User: Which surface does my minibinder cover on the sugar fermentation stimulation protein homolog from Synechococcus sp.?

Target: MECGDGPVPYRFSSPLHRGVLRSRYKRFLADVELENGQQIIAHCPNTGPMSGVCQVGAPVYLSHHPEPKRKLAYTWEMIQVDGVWVGINTSLPNRLVDWGLERGWFPQLAGFSRRQREVTCGKSKIDFLLTGDAGSAYLEVKNTTWAVGSRALFPDTVTTRGQKHLEDLIQIRQQGQRALLLYWINRADCTEFAPGEERDPRYARLFREALQAGVEMLPYRVEVSPTGIRPLGLAKIVV

Starting binder: SLSEEDEKELKEYLKEFKEVYEHLLKLLIAEKGGSPEFKEEKEAFKEEMKDLLKEHIKEWPRR

The two are predicted to dock like this:
Amino acid sequence: MECGDGPVPYRFSSPLHRGVLRSRYKRFLADVELENGQQIIAHCPNTGPMSGVCQVGAPVYLSHHPEPKRKLAYTWEMIQVDGVWVGINTSLPNRLVDWGLERGWFPQLAGFSRRQREVTCGKSKIDFLLTGDAGSAYLEVKNTTWAVGSRALFPDTVTTRGQKHLEDLIQIRQQGQRALLLYWINRADCTEFAPGEERDPRYARLFREALQAGVEMLPYRVEVSPTGIRPLGLAKIVV
Amino acid sequence: SLSEEDEKELKEYLKEFKEVYEHLLKLLIAEKGGSPEFKEEKEAFKEEMKDLLKEHIKEWPRR
Repeated sequence: MECGDGPVPYRFSSPLHRGVLRSRYKRFLADVELENGQQIIAHCPNTGPMSGVCQVGAPVYLSHHPEPKRKLAYTWEMIQVDGVWVGINTSLPNRLVDWGLERGWFPQLAGFSRRQREVTCGKSKIDFLLTGDAGSAYLEVKNTTWAVGSRALFPDTVTTRGQKHLEDLIQIRQQGQRALLLYWINRADCTEFAPGEERDPRYARLFREALQAGVEMLPYRVEVSPTGIRPLGLAKIVV
Repeated sequence: SLSEEDEKELKEYLKEFKEVYEHLLKLLIAEKGGSPEFKEEKEAFKEEMKDLLKEHIKEWPRR
């Protein structure tokens, strides 16, 4: 479903603060220059490689959390790359999937009246177990920011945990239950999605095996802006 | 339980977070060391870092 027509967008609860990225370091930290010239240290919630995204000198937006008083009062929310805002806060997608499930963001997941978060399955946790009169479905969510042209790619580094999630979802599907993987594409400029073969060939093989087994892949595009986030519908899977 | 490879990755992740903690603590000491507020601010900082670590540990399996 192409987006932009009906679902209520998510709005940040307070205005975000504009700045310029000066460095990202120690995996968890970013030096940012605010509009008023103040230099601050922000928390970087994305601890991955941030391939193609972490551009020194680019505009950013930060959320400000002054209460209680803290050393890292700013959180890095987004960065502008090639004219497009890319979401950085990796804790946000699961919260917004939870929020959007009640608000019609995901037509493919309509009809489940209940959900449980952080469900143990074998040696890993799956983000959601959805239940209702029609049965149950297991749903895993992956944040995606790496893009080449108009194609979003996941993962951008080897992810043994992501590989285990695919194996678990295959097993769930083989046992007769719905198993889904939602790729939260944290940028508006991608119309396609593919597994990141170059960075994790085993993940890409498991991705294709999961598709063959009947695991449902939902590469969901979102538009990120300084005021909020709205769903744009599915990207086309390229295998 | 975690696989041997996952345990190694988690240990490296925690080591990196500890380096962040030590870095920010050094900045706090340089800024506030010797002040009457230092003891209270150091305790608040420890709680802040504990909460941040819990958040990252919760999110770590999704990486």

Reply: Its two helices cover a loop-rich target surface, where Phe28, Leu29 and His43 lie among basic residues such as Arg27, Lys71 and Arg161. All structures and binding effects here are computed, so they are plausible estimates rather than measurements.

User: True or false: the Y13Q variant binds less tightly than the starting binder.

Reply: False; predicted binding is roughly equal. Tyr13, in the binder's first helix, rests against target Arg27, Phe28 and Thr47, while glutamine keeps only Arg27. The ring seems dispensable, and the starting binder remains the parent sequence.

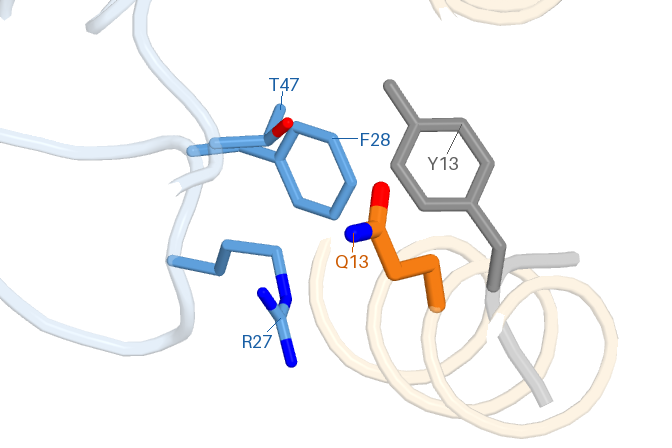
Y13Q, with the old side chain gray, the new one orange, and target Arg27, Phe28 and Thr47 blue. These views use one predicted model apiece and draw its polar contacts as dashes; the discussion ignores those that don't recur across predictions.

User: Is S1D deleterious to binding?

Reply: No, it is predicted to be slightly advantageous, and it enters the parent sequence. The binder's N-terminal serine only grazes target Lys123 and aspartate makes no lasting contact, so the contacts leave the gain unexplained.

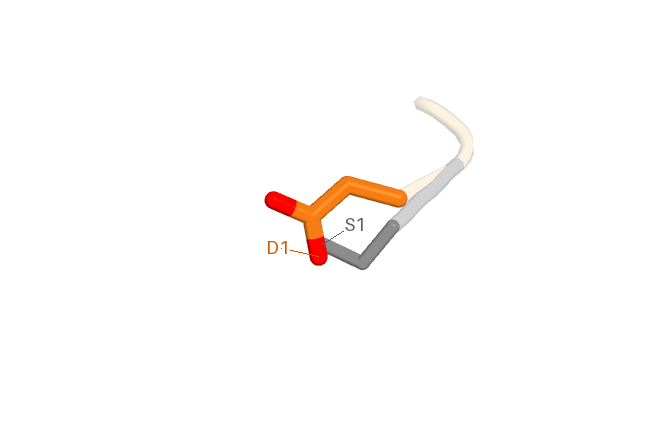
S1D, with no target residue near enough to draw.

User: Is W60F an upgrade over the parent sequence?

Reply: No, it's a predicted downgrade, so tryptophan stays. Either ring, late in the second helix, lies against target Arg161, with a backbone hydrogen bond to it. Binder Asp6 loses its hydrogen bond to target Thr160, so the cost may be indirect.

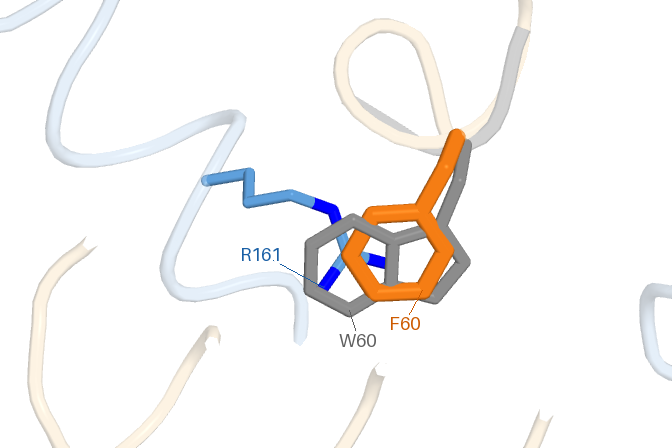
W60F beside target Arg161.

User: Is the E48Q/W60F variant predicted to bind more strongly?

Reply: No, it appears to bind more weakly. Like glutamate, binder Gln48 hydrogen-bonds to the backbone of target Lys71 and Leu72, and Phe60 retains the contacts with target Arg161. W60F alone is already unfavourable, so E48Q may not be to blame.

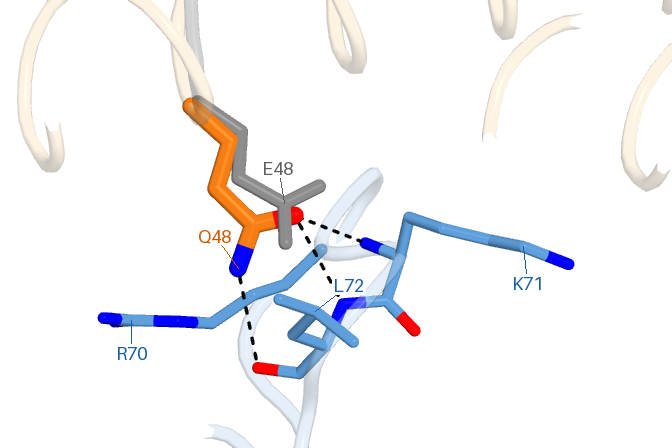
E48Q beside target Arg70, Lys71 and Leu72.

User: State whether K32D is favourable or unfavourable for binding.

Reply: Slightly unfavourable, as modelled. It removes a positive charge near target Lys69, but aspartate finds no stable partner. Farther away, binder Glu9 loses its salt bridge to target Arg161, which may outweigh the relieved repulsion.

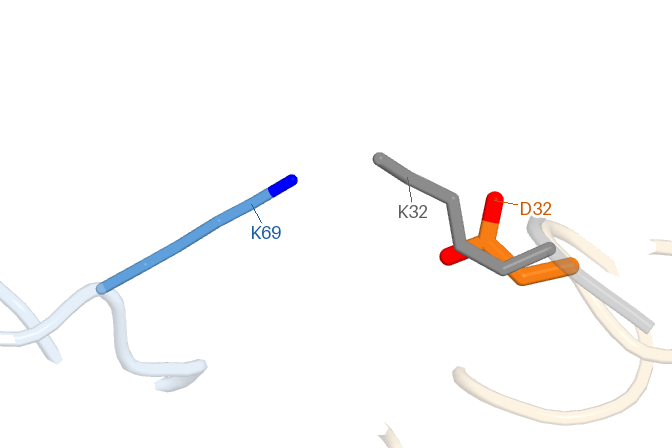
K32D near target Lys69.

User: Does W60Q/R63S tend to improve or spoil binding?

Reply: It is predicted to spoil it badly. Binder Gln60 hardly reaches target Arg161, which also loses its salt bridges to binder Asp6 and Glu9. The binder's last residue trades target Thr47 and Thr159 for contacts including Thr145 and Phe154. Releasing Arg161 is a plausible cause, though neither substitution is isolated.

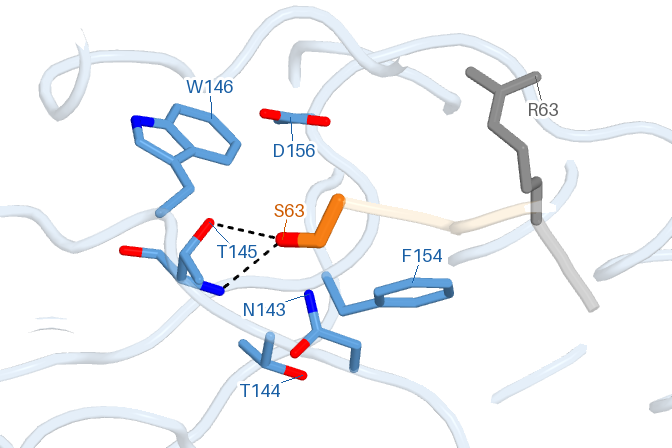
R63S, with the old binder overlaid on the new pose, near target Asn143, Thr144, Thr145 and Phe154.

User: True or false: the P61F variant binds less tightly than the parent sequence.

Reply: False; it is predicted to bind more tightly, and is carried forward. Both residues merely brush target Arg161 and His165, so direct contacts explain little. Replacing proline may suit the end of the second helix, and binder Tyr13 gains a hydrogen bond to target Thr47, although weaker variants also have that bond.

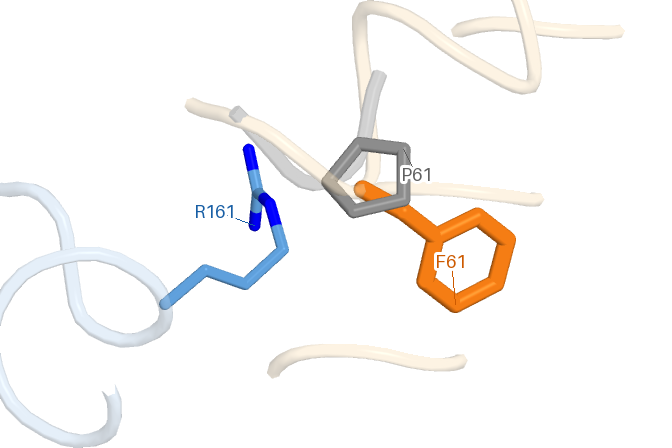
P61F near target Arg161.

User: Is V20A deleterious to binding?

Reply: No, it is neutral in the prediction, and valine stays. Alanine gives up target Lys26 but still meets Phe28 and Leu29, suggesting that a small nonpolar side chain suffices here.

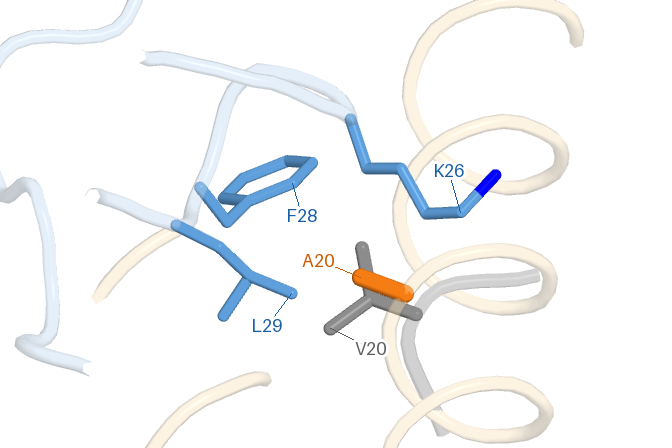
V20A beside target Lys26, Phe28 and Leu29.

User: Is H23F/E41Y an upgrade?

Reply: Yes, it's a predicted upgrade, and both join the parent sequence. In the first helix, histidine touches only target Lys26, whereas phenylalanine also reaches Tyr25 and Leu29. In the second, tyrosine lies against target Lys69, replacing glutamate's salt bridge. Broader nonpolar contact may explain the gain, but the credit cannot be divided.

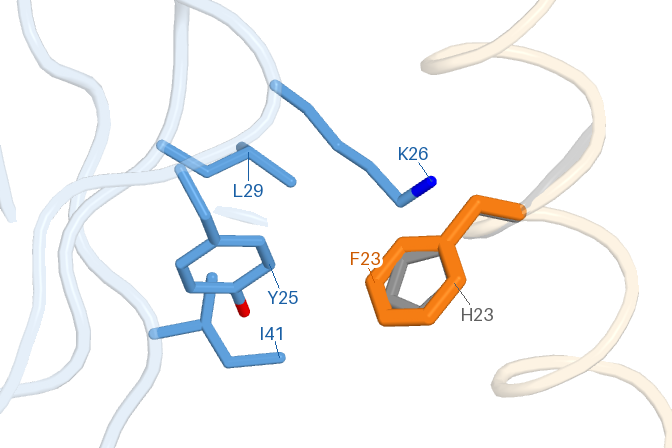
H23F among target Tyr25, Lys26, Leu29 and Ile41.

User: Is the E16D variant predicted to bind more strongly?

Reply: No, it appears comparable, so glutamate stays. The shorter acid keeps the salt bridge to target Arg27, whose flexible side chain may accommodate either length.

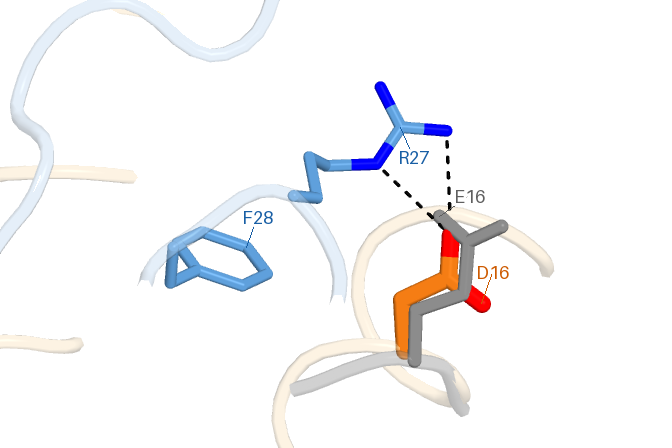
E16D beside target Arg27 and Phe28.

User: State whether Y21F is favourable or unfavourable.

Reply: Neither; the prediction looks neutral. This first-helix position has no persistent target contact with either ring, which probably makes the hydroxyl unimportant.

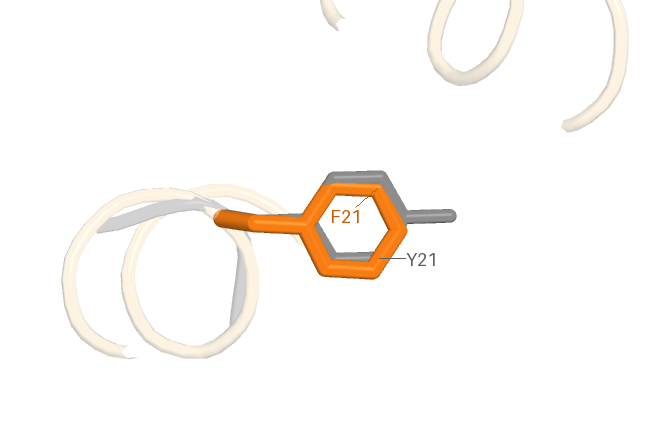
Y21F, with no target residue close enough to show.

User: Does Y13L/R63Q tend to improve or spoil binding?

Reply: It is expected to do neither. Binder Leu13 still touches target Arg27, Phe28 and Thr47, without tyrosine's hydrogen bond. Binder Gln63 exchanges a backbone hydrogen bond to target Thr159 for a hydrogen bond to Arg161. Neither substitution is kept.

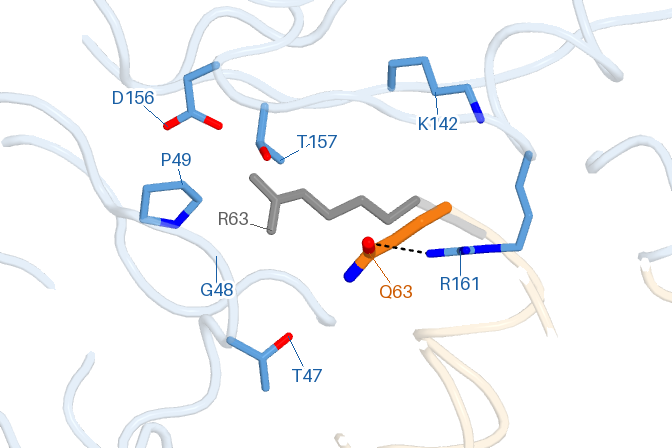
R63Q near target Thr47, Lys142, Asp156 and Arg161.

User: True or false: the R63Y variant binds less tightly than the parent sequence.

Reply: False; computed binding is roughly equal. Tyrosine keeps the backbone bond to target Thr159, settles against Phe154 and Thr157, and hydrogen-bonds to Asp156. Extra contacts at a possibly mobile chain end may be worth little.

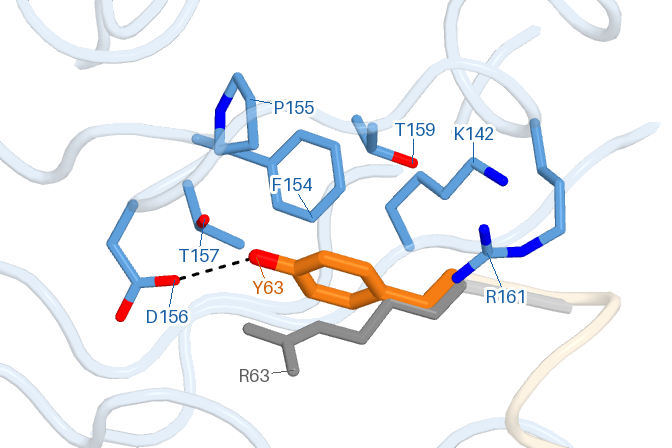
R63Y among target Phe154, Asp156, Thr157 and Thr159.

User: Is E55Y deleterious to binding?

Reply: No, it is modelled as neutral. Glutamate, in the second helix, skims target Ser91, while tyrosine covers His43, Pro45 and Ser91 and hydrogen-bonds to Thr90 and the Ser91 backbone. The contacts do not explain why this brings no gain.

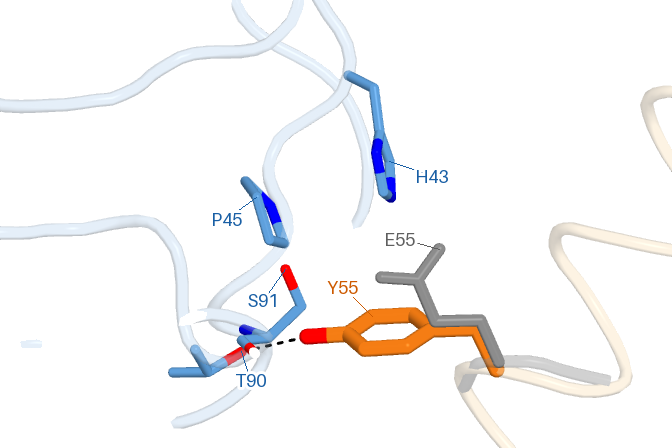
E55Y beside target His43, Pro45, Thr90 and Ser91.

User: Is L27K/W60F an upgrade?

Reply: No, it's a predicted sideways move. Binder Lys27 leans on target Ile41, which leucine scarcely reaches, and Phe60 preserves the contacts with target Arg161. The earlier W60F penalty is absent, perhaps because of L27K or the changed parent sequence.

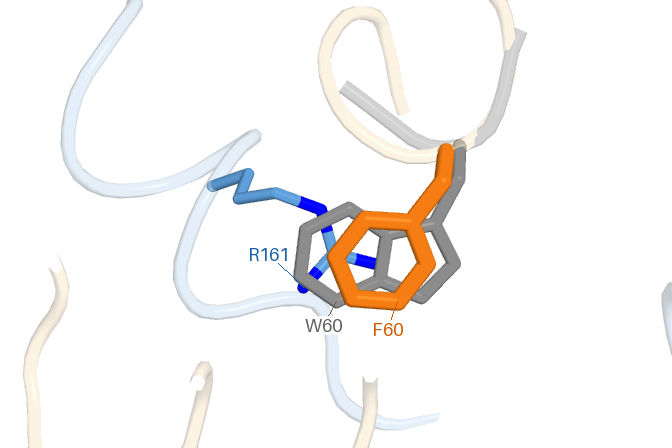
W60F next to target Arg161.

User: Is the F23Y/W60F variant predicted to bind more strongly?

Reply: No, it appears comparable. Binder Tyr23 meets target Tyr25, Lys26 and Leu29 as phenylalanine does, and Phe60 again holds target Arg161. This parent sequence may tolerate either ring at both positions, though opposing effects could cancel.

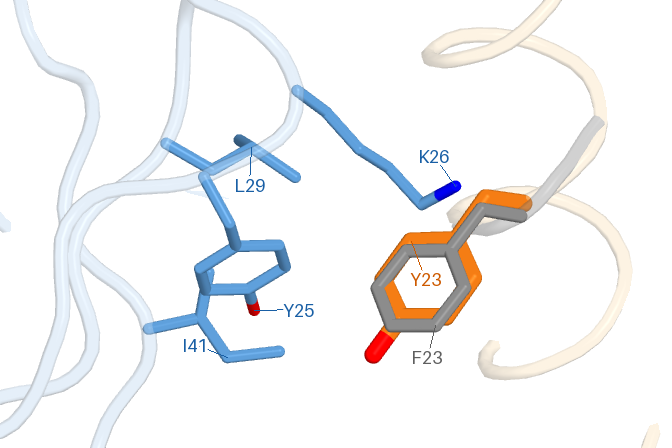
F23Y among target Tyr25, Lys26, Leu29 and Ile41.

User: State whether E55M is favourable or unfavourable.

Reply: Neither; it is predicted to be neutral. Methionine only glances off target His43 and Ser91, adding little to glutamate's marginal contact.

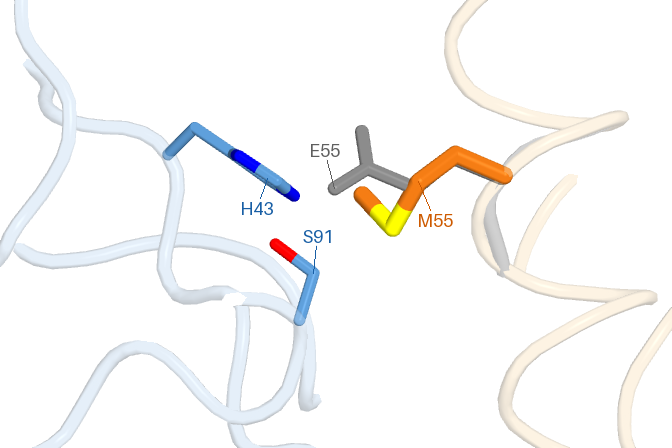
E55M near target His43 and Ser91.

User: Which design is best overall?

Reply: The one carrying S1D/H23F/E41Y/P61F, which is predicted to bind far better than the starting binder, with a confidently modelled interface.

Final binder: DLSEEDEKELKEYLKEFKEVYEFLLKLLIAEKGGSPEFKEYKEAFKEEMKDLLKEHIKEWFRR

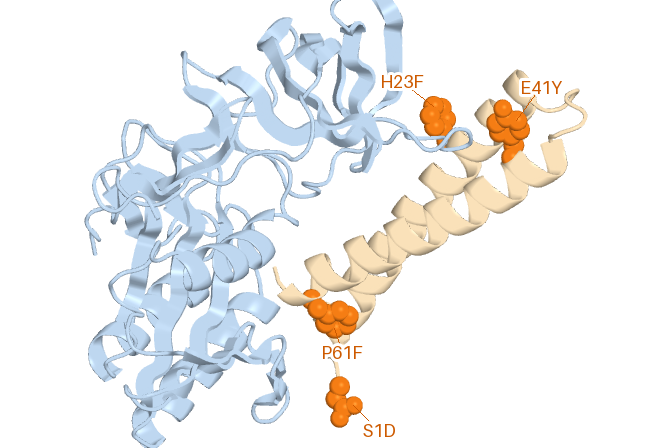
The final complex, with the target pale blue, the binder pale orange, and side chains that differ from the start as orange spheres.

User: What does this target want from a binder?

Reply: The predictions favour a largely nonpolar face, made of binder positions 13, 17, 20, 23 and 24, over the target stretch from Tyr25 to Leu29. Positions 13 and 20 tolerate smaller side chains. Binder Leu52 and His56 extend this face over target His43. Aromatic residues at binder positions 23 and 41 are favoured as a pair, as are phenylalanine over proline at 61 and, slightly, aspartate at 1.

Around that face, the models pair binder acids with target bases: Asp6 and Glu9 with Arg161, either acid at 16 with Arg27, and Glu31 with Lys71. Binder Glu48 holds the backbone of the target's Lys71 loop, and binder Arg62 meets target Glu118 and Asp127.

The predictions also favour an aromatic residue at binder position 60, most dependably tryptophan. They argue against aspartate at 32, the W60Q/R63S combination, and stripping target Arg161 of its partners, while extra contacts from binder positions 55 or 63 bring no evident benefit.